Interviewer: An arginine sits on a strand of our target, a charged residue beside a largely hydrophobic helix face. The protein is a DUF1659 domain-containing protein from Bacillaceae, possibly a single domain of it, and the binder is an antibody Fv.

The target sequence is: MNHLTQTRLILTFNAGYDEDGNILFQTRNFRNVKSQSEDAALYQAGMAIASLQQHLVYSVERNNVYELSE

The starting heavy and light chains are: VH: QVQLVQSGAEVKKPGSSVKVSCKASGGNIAVFAISWVRQAPGQGLEWMGWIINLLGDRNYAQKFQGRVIITADESSNTAYMELNSLKSEDTAVYYCAKHGPVGFDWSSGKKKKRSEIWGQGTMVTVSS VL: DIVLTQTPLSLPVSLGDQASISCRSSQSLLNSYGTSWLHWYLQKPGQSPKLLIYKASDLESGVPDRFSGSGSGTDFTLKISRVEAEDLGVYFCSQNLGFRQFTFGAGTKLELK

Computed backbone of the complex, before any changes:
């Protein structure tokens, strides 16, 4: 039975463009998220973070880590 | 509709601590960005810090670092601000405020309504 | 540290007047998309602050269109086309370019002559 040991919320922001026109990304990781949180709650919290700063959200991602067992 | 209701006024002696509560209704405080802002009598607004409890993330203004503790309790749907080692210059009205949008309607594609909600304020008086 | 300087500090008016309040930032408030992260609040006597305008020119929901915001970068203006009694109070500008620093101007008191 696999055991969920960690959930991370990953926010990627569009921070503008470089001289060649490529998107500049900035990423912020949240490692203290409750592993049983629903996706909708994580998305809402991520968008709340976005409201505290200047860059537009590019993506909101959930990353789960499972410990494998027999 | 989101509402924030704060605890009542307090009178404190110098050197003591105060803990002000901010109870949310109409939403889950754990997913809110909650700021604490104070206003001394006849003075302007001073940001103290914020919390987003679900993410385990909080920040304090440098002026208050080491004296302020901002927390939230999801089970009671309440945020708290504790200010330690009180001085007379800490006499102020203390506000909690929710930042950010209230939601997005994916079915219609309509823009999110931005709604910033403030508590009614809590007067803290520090005097001997 | 970003300092916001408001002028005037006190603005006496008669009802029906136009009113104009200025906010100057010590640093540019433009983000990488050309949007200025400058906001305006009204605090009526005995009440908590209320957001009126965000991102320099966008009206918050429920705010009458006699209010308008303009400016970019470092210089910003809030205007009221016809002052009503409910508009009296103290107006603050604020900024939040980053996660860790929110600052407010000292305020402009809009009051009857």
């Amino acid at each position: 039975m696999n055991h969920l040991t960690q959930t991370r919320l990953i926010l990627t922001f569009n921070a503008g463009y470089d001289e060649d026109g490529n998107i500049l990304f900035q990423t912020r990781n949240f490692r203290n998220v409750k592993s049983q949180s629903e996706d909708a709650a994580l998305y809402q919290a991520g968008m709340a973070i976005a409201s505290l700063q200047q860059h537009l959200v590019y993506s909101v991602e959930r990353n789960n880590v499972y410990e494998l067992s027999e | 509709q989101v509402q924030l209701v704060q605890s009542g006024a307090e009178v404190k002696k110098p050197g003591s601590s105060v803990k002000v509560s901010c109870k949310a209704s109409g939403g889950n405080i754990a997913v809110f960005a909650i700021s604490w802002v104070r206003q001394a009598p006849g003075q302007g607004l001073e940001w103290m810090g914020w919390i987003i409890n679900l993410l385990g993330d909080r920040n304090y203004a440098q002026k208050f670092q080491g004296r302020v503790i901002i927390t939230a309790d999801e089970s009671s749907n309440t945020a708290y601000m504790e200010l330690n080692s009180l001085k007379s210059e800490d006499t102020a009205v203390y506000y909690c405020a929710k930042h950010g949008p209230v939601g997005f309607d994916w079915s219609s594609g309509k823009k999110k309504k931005r709604s910033e909600i403030w508590g009614q304020g809590t007067m803290v008086t520090v005097s001997s | 540290d970003i300092v916001l300087t408001q002028t005037p500090l006190s603005l006496p008016v008669s009802l029906g007047d136009q009113a104009s309040i200025s906010c100057r930032s010590s640093q540019s408030l433009l983000n990488s998309y050309g949007t200025s992260w400058l906001h305006w609040y009204l605090q009526k006597p005995g009440q908590s602050p209320k957001l009126l305008i965000y991102k320099a020119s966008d009206l918050e929901s429920g705010v009458p269109d006699r209010f308008s915001g303009s400016g970019s970068g470092t210089d910003f203006t809030l205007k009221i086309s016809r002052v009503e009694a409910e508009d009296l109070g103290v107006y603050f500008c604020s900024q939040n370019l980053g996660f860790r620093q929110f600052t407010f101007g000292a305020g402009t008191k809009l009051e009857l002559k």

How do they meet?

Designer: Every structure and outcome here is computed, so these are predictions of binding and not measurements. Numbering runs sequentially along each chain, without an antibody scheme. The arginine is target Arg28, which forms a salt bridge with heavy-chain Asp57. The heavy chain's first two loops cover the target helix from Ala41 to Leu52, while the light chain reaches target Gln53, Gln54 and the strand around Asn14.

Interviewer: What does light-chain Tyr33Phe, in CDR-L1, do to the starting design?

Designer: It ranks about the same, so the start remains the current lead. The tyrosine hydrogen-bonds to target Asn14, including its backbone, and rests against Asn14 and Leu56. Phenylalanine loses the hydrogen bonds, keeps that packing and adds Gly16. Elsewhere, heavy-chain Ala33 loses contact with target Ala48. The hydroxyl appears dispensable.

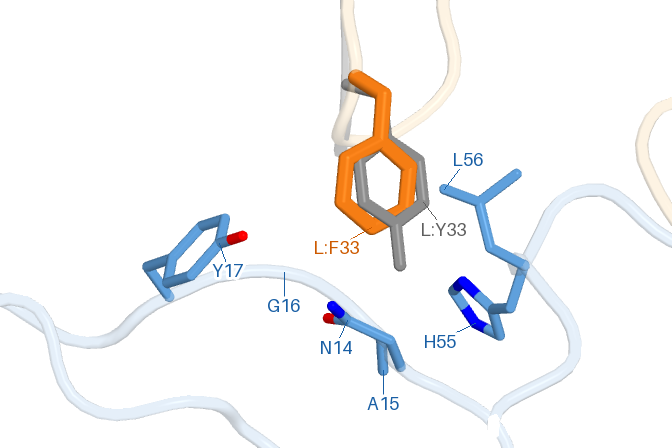
Light-chain Tyr33Phe near target Asn14, Gly16 and Leu56, with the old side chain gray, the new one orange and target residues blue. In every panel, a dashed line is a polar contact in that particular model; the text follows the consensus of the predictions, so the two can differ.

Interviewer: And light-chain Leu97Gln, in CDR-L3?

Designer: Computed binding is essentially unchanged, and the leucine stays. Both residues lie against target Gln54 and share a backbone-to-backbone hydrogen bond with it. Glutamine adds a further hydrogen bond to Gln54, but polar groups give up water to pair, which may cancel the gain.

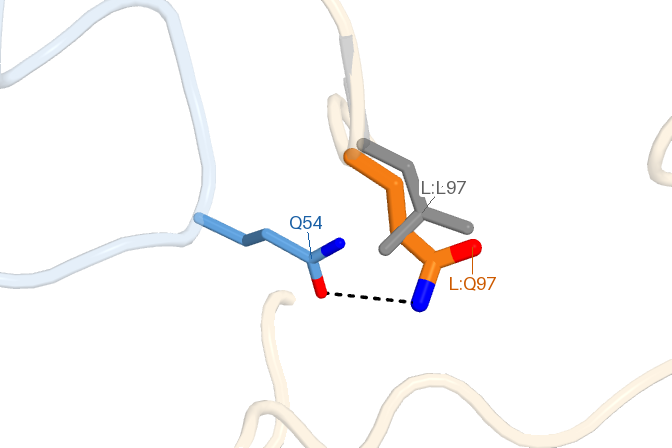
Light-chain Leu97Gln beside target Gln54.

Interviewer: How about heavy-chain Phe32Tyr in CDR-H1 together with light-chain Phe99Pro in CDR-L3?

Designer: The pair ranks better and becomes the current lead. Heavy-chain Phe32 only grazes target Gln44, and tyrosine grazes Ala48 as well. Light-chain Phe99 lies against target Arg28, Ile49 and Gln53, whereas proline just brushes Leu52 and Gln53. Losing that packing does not explain an improvement. Proline might steady the loop, but neither substitution can be credited separately.

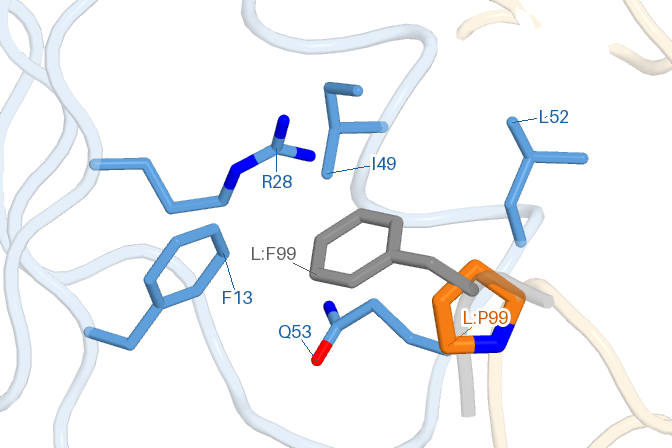
Light-chain Phe99Pro with target Arg28, Ile49, Leu52 and Gln53.

Interviewer: Back in CDR-L1, what comes of light-chain Ser32Tyr?

Designer: It is predicted to be harmless but no better, and is not kept. In the current lead, the serine makes only glancing contact around target Asn14 to Gly16, Gln54 and His55. Tyrosine settles against Ala15 and Gly16. There seems to be room for a ring, but little reward for it.

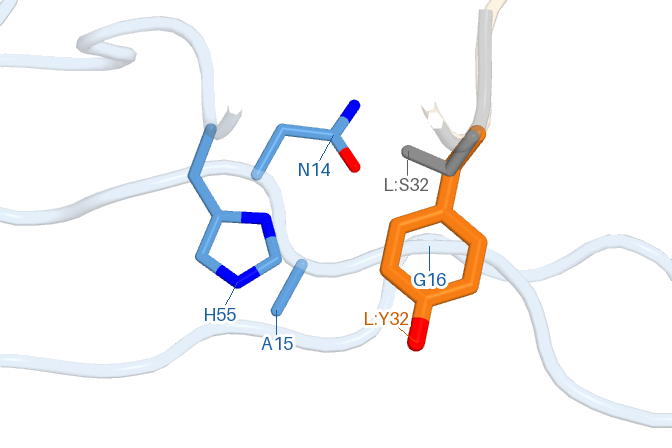
Light-chain Ser32Tyr beside target Asn14, Ala15, Gly16 and His55.

Interviewer: What happens with heavy-chain Asp57Asn, in CDR-H2?

Designer: Computed binding goes down, so the aspartate stays. Asparagine still rests on target Phe30, but the salt bridge to Arg28 is gone. Because the two side chains are nearly the same size and shape, the missing negative charge is the likely cause.

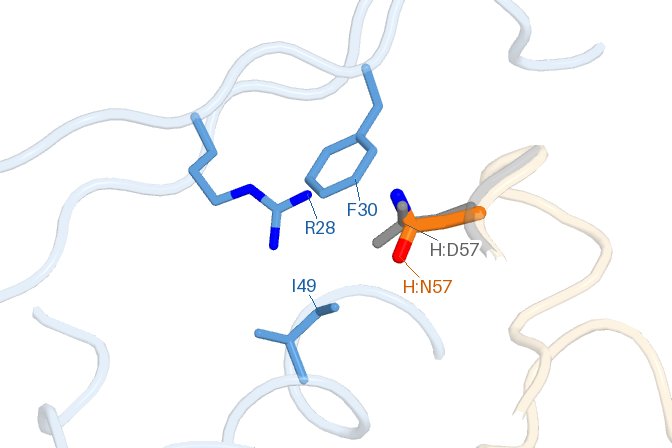
Heavy-chain Asp57Asn with target Arg28, Phe30 and Ile49.

Interviewer: Does heavy-chain Val102Ile, in CDR-H3, change anything?

Designer: The ranking holds level, and the current lead stands. Neither residue makes lasting contact with the target, so the extra methylene has nothing there to press against.

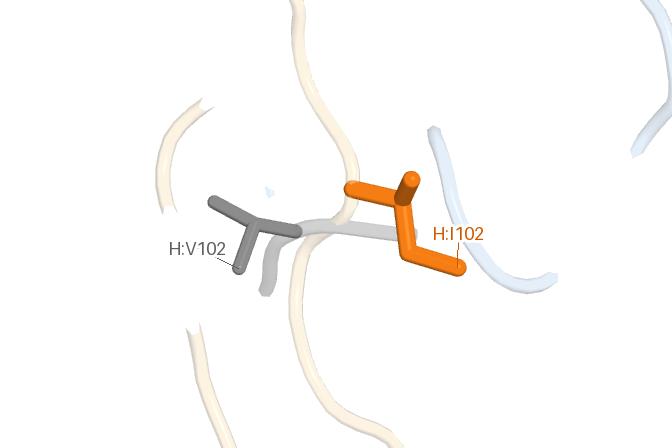
Heavy-chain Val102Ile, with no target residue close enough to be drawn.

Interviewer: Take heavy-chain Ile52Asn in CDR-H2 with light-chain Ser32Gly. How does that design fare?

Designer: It ranks far worse and is dropped. Heavy-chain Ile52 sits on target Ala45, Ala48, Ile49 and Leu52, a nonpolar stretch of the helix. Asparagine hydrogen-bonds to the Ala45 backbone but keeps only the Ile49 packing. Glycine gives up the light-chain serine's faint contacts.

Heavy-chain Trp50 and Asp57 now touch target Ile49, and light-chain Tyr33 touches His55. However, light-chain Asn96 and Leu97 lose their hydrogen bonds to the backbones of target Ser51 and Gln54, respectively. A polar amide on a hydrophobic patch is a plausible culprit, though the glycine may contribute.

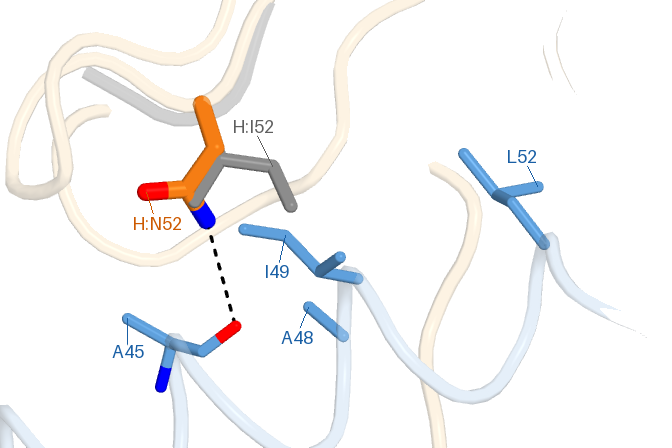
Heavy-chain Ile52Asn against target Ala45, Ala48, Ile49 and Leu52.

Interviewer: And heavy-chain Asp57Thr paired with light-chain Asn96Met, in CDR-L3?

Designer: That combination is computed to be unfavorable, and neither is carried forward. Threonine keeps target Phe30 but loses the Arg28 salt bridge. Methionine trades the asparagine's hydrogen bond to the target Ser51 backbone for a slight touch on Leu52. Light-chain Leu97 also loses its backbone bond to target Gln54, and heavy-chain Ile52 leaves Leu52, while Trp50 gains Ile49. The lost charge fits the Asp57Asn result, but the two effects cannot be separated.

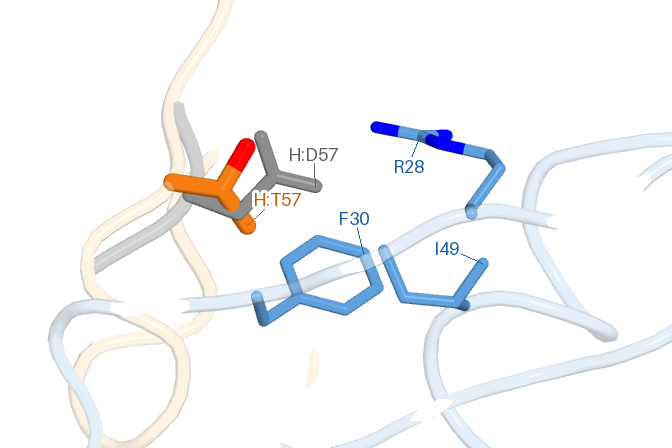
Heavy-chain Asp57Thr with target Arg28, Phe30 and Ile49.

Interviewer: What about proline in CDR-L3, as light-chain Leu97Pro?

Designer: This design is predicted to bind more weakly and is set aside. Proline retains both the packing and the backbone hydrogen bond with target Gln54, so local contacts do not explain it. Farther away, heavy-chain Ile52 loses target Leu52 and Trp50 gains Ile49. Since glutamine is tolerated here, proline's constraint on the backbone may be the problem.

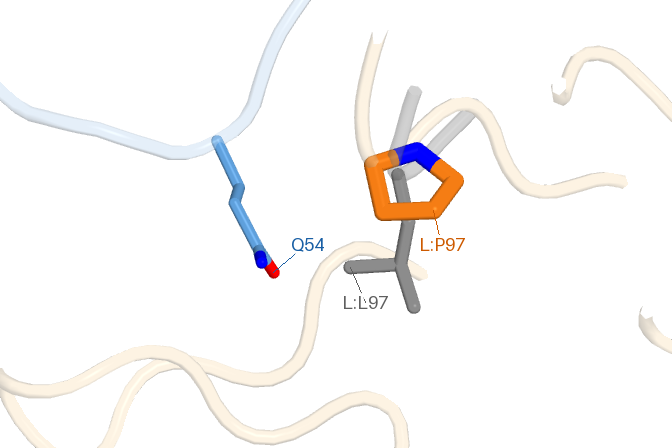
Light-chain Leu97Pro beside target Gln54.

Interviewer: How does the framework substitution light-chain Trp37His do?

Designer: It is predicted to be harmful, so tryptophan remains. The broad indole lies against target Gln53 and Gln54, while the smaller histidine reaches only Gln54. A large ring probably helps to span this part of the target loop.

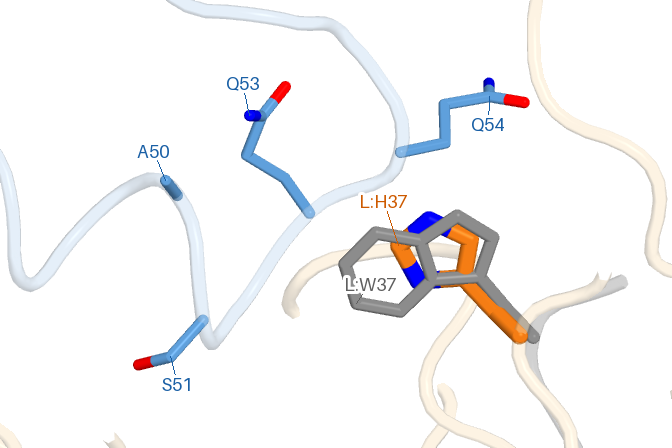
Light-chain Trp37His with target Ala50, Ser51, Gln53 and Gln54.

Interviewer: Suppose CDR-H3 takes on charges, with heavy-chain Val102Asp and Phe104Arg?

Designer: The design ranks level with the current lead and does not replace it. Neither position holds a stable contact with the target before or after, which may be why such different chemistry is tolerated. Nearby, heavy-chain Trp106 picks up target Tyr43, with no evident benefit.

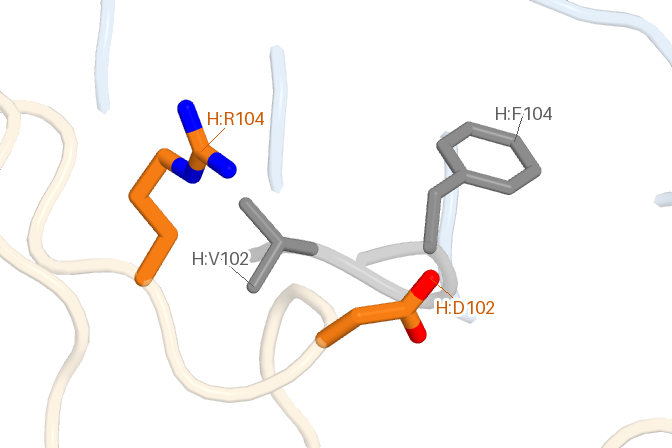
Heavy-chain Val102Asp and Phe104Arg, with the old binder laid onto the new pose and no target residue close enough to be drawn.

Interviewer: What is the result of heavy-chain Ile52Tyr with heavy-chain Asp57Val?

Designer: Computed binding falls steeply, and both are discarded. The model cannot place this binder reliably, so there are no new contacts to describe. Previously, Ile52 fits against the target helix and Asp57 pairs with Arg28. Tyrosine may be too bulky for that spot, and valine cannot form a salt bridge, but their shares of the loss are unknown.

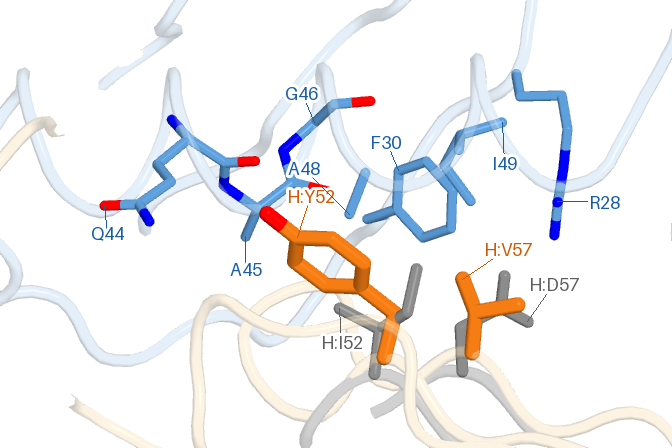
Heavy-chain Ile52Tyr and Asp57Val laid onto the earlier design's pose, near target Arg28, Phe30, Ala45, Ala48 and Ile49.

Interviewer: And light-chain Leu30Gly, in CDR-L1?

Designer: It ranks worse, leaving the current lead in place. Leucine and glycine both make only marginal contact with target Gln54, but light-chain Leu97 loses its backbone hydrogen bond to that residue. The leucine at position 30 may support the surrounding loops, which a flexible glycine would do poorly.

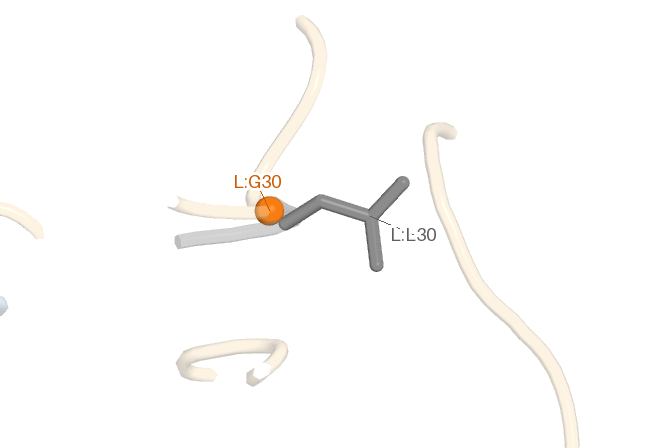
Light-chain Leu30Gly, with no target residue close enough to be drawn.

Interviewer: What does light-chain Tyr33Phe do now, on the current lead?

Designer: This time it is predicted to bind more tightly, and it is carried forward. The hydrogen bonds to target Asn14 disappear again, while the ring keeps Asn14 and Leu56 and adds Gly16 and Tyr17. The Tyr17 contact is absent in the earlier attempt, which lacks heavy-chain Phe32Tyr and light-chain Phe99Pro. Those substitutions may let the ring sit more snugly, so its value appears to depend on the background.

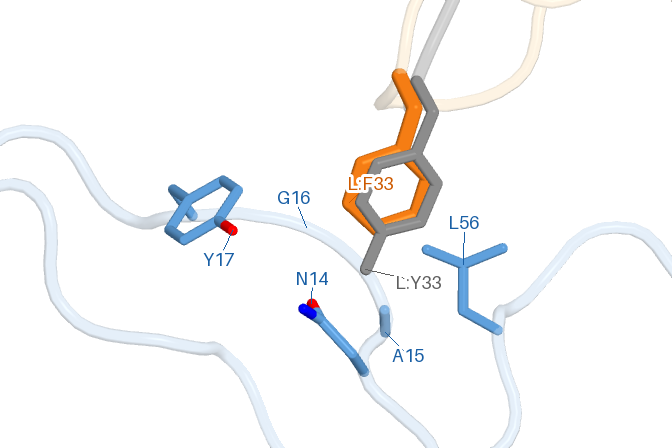
Light-chain Tyr33Phe among target Asn14, Ala15, Gly16, Tyr17 and Leu56.

Interviewer: Where does heavy-chain Asp57Ser land?

Designer: It ranks worse, and aspartate is retained. Serine maintains the contact with target Phe30 but has no salt bridge to Arg28. As with asparagine, a neutral polar group seems unable to stand in for the carboxylate.

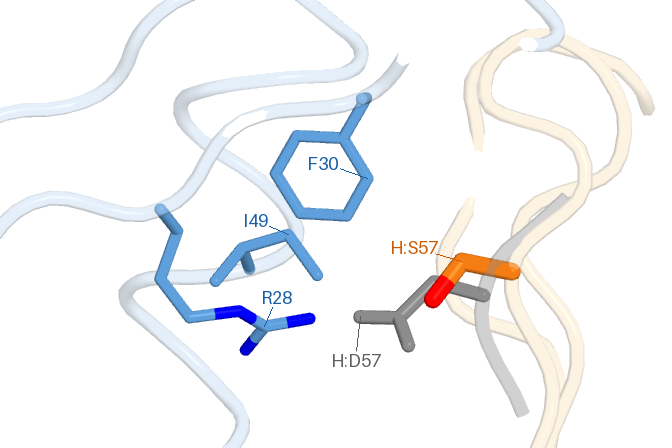
Heavy-chain Asp57Ser with target Arg28, Phe30 and Ile49.

Interviewer: How about heavy-chain Ile52Val?

Designer: Computed binding goes up, making this the current lead. Valine holds target Ala45 and Ile49 but gives up Ala48 and Leu52. Its heavy-chain neighbors gain contacts: Ala33 meets target Ala48, and Trp50 and Asp57 meet Ile49. A smaller side chain that stays hydrophobic may let the loops settle closer. Those Ile49 contacts also appear in the design containing Ile52Asn, so they are not sufficient alone.

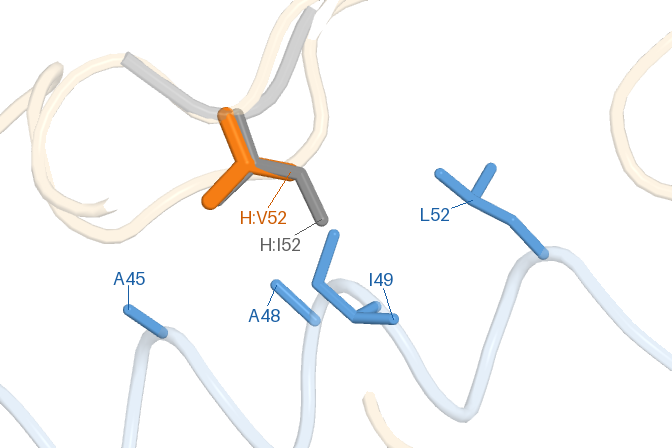
Heavy-chain Ile52Val against target Ala45, Ala48, Ile49 and Leu52.

Interviewer: And heavy-chain Gly100Asp, in CDR-H3?

Designer: It is predicted to be helpful and is kept. Glycine and aspartate each just skim target Ser51, and light-chain Asn96 loses its hydrogen bond to the Ser51 backbone. These contacts do not account for the gain. Replacing glycine might restrict the long loop's shape, but that is conjecture.

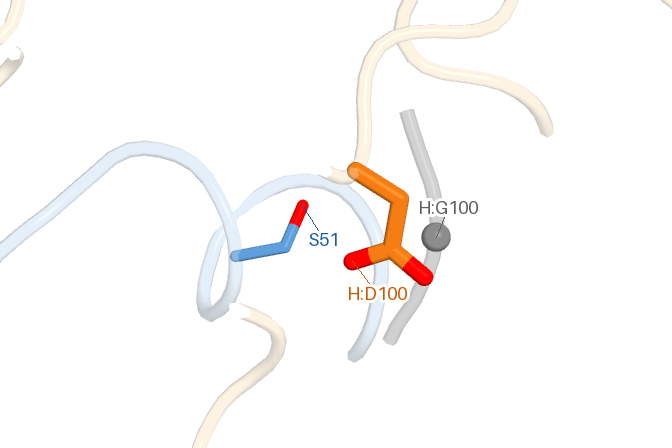
Heavy-chain Gly100Asp beside target Ser51.

Interviewer: Which design is best overall?

Designer: That one. It ranks far better than the start and has a confidently predicted interface. It carries heavy-chain Phe32Tyr, Ile52Val and Gly100Asp, plus light-chain Tyr33Phe and Phe99Pro.

Its sequences are: VH: QVQLVQSGAEVKKPGSSVKVSCKASGGNIAVYAISWVRQAPGQGLEWMGWIVNLLGDRNYAQKFQGRVIITADESSNTAYMELNSLKSEDTAVYYCAKHDPVGFDWSSGKKKKRSEIWGQGTMVTVSS VL: DIVLTQTPLSLPVSLGDQASISCRSSQSLLNSFGTSWLHWYLQKPGQSPKLLIYKASDLESGVPDRFSGSGSGTDFTLKISRVEAEDLGVYFCSQNLGPRQFTFGAGTKLELK

In this model, CDR-H3 also engages the target. Heavy-chain Phe104 rests on target Met47, Ala50 and Val57, and Trp106 on Tyr43 and Val57. Heavy-chain Asp105 and Ser107 form backbone hydrogen bonds with target Val57, and Ser107 also bonds to Asn14 and touches Tyr58. None of this can be assigned to a particular substitution.

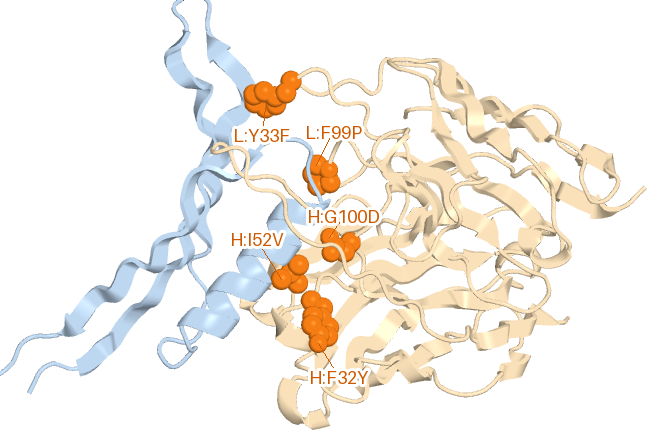
The whole final complex, with the target pale blue, the binder pale orange and side chains that differ from the start as orange spheres.

Interviewer: So what does this target want from a binder?

Designer: The predictions favor a negative charge at heavy-chain 57, facing target Arg28, and a compact hydrophobic residue at heavy-chain 52, with valine ahead of isoleucine. Heavy-chain Val31, Ala33, Trp50, Leu54 and Leu55 complete the nonpolar cover over the helix, and Glu74 pairs with target Lys34, though these positions are untested. Aspartate is preferred to glycine at heavy-chain 100, for unclear reasons.

On the light chain, they favor a large aromatic at 37 against target Gln53 and Gln54, and phenylalanine at 33 near Asn14 and Tyr17. That phenylalanine helps only in the background with heavy-chain Tyr32 and light-chain Pro99, which are supported as a pair.

They argue against neutralizing heavy-chain Asp57, shrinking light-chain Trp37, or placing glycine at light-chain 30 or proline at light-chain 97. Polar or bulky residues at heavy-chain 52 also look risky, although that evidence comes only from paired substitutions.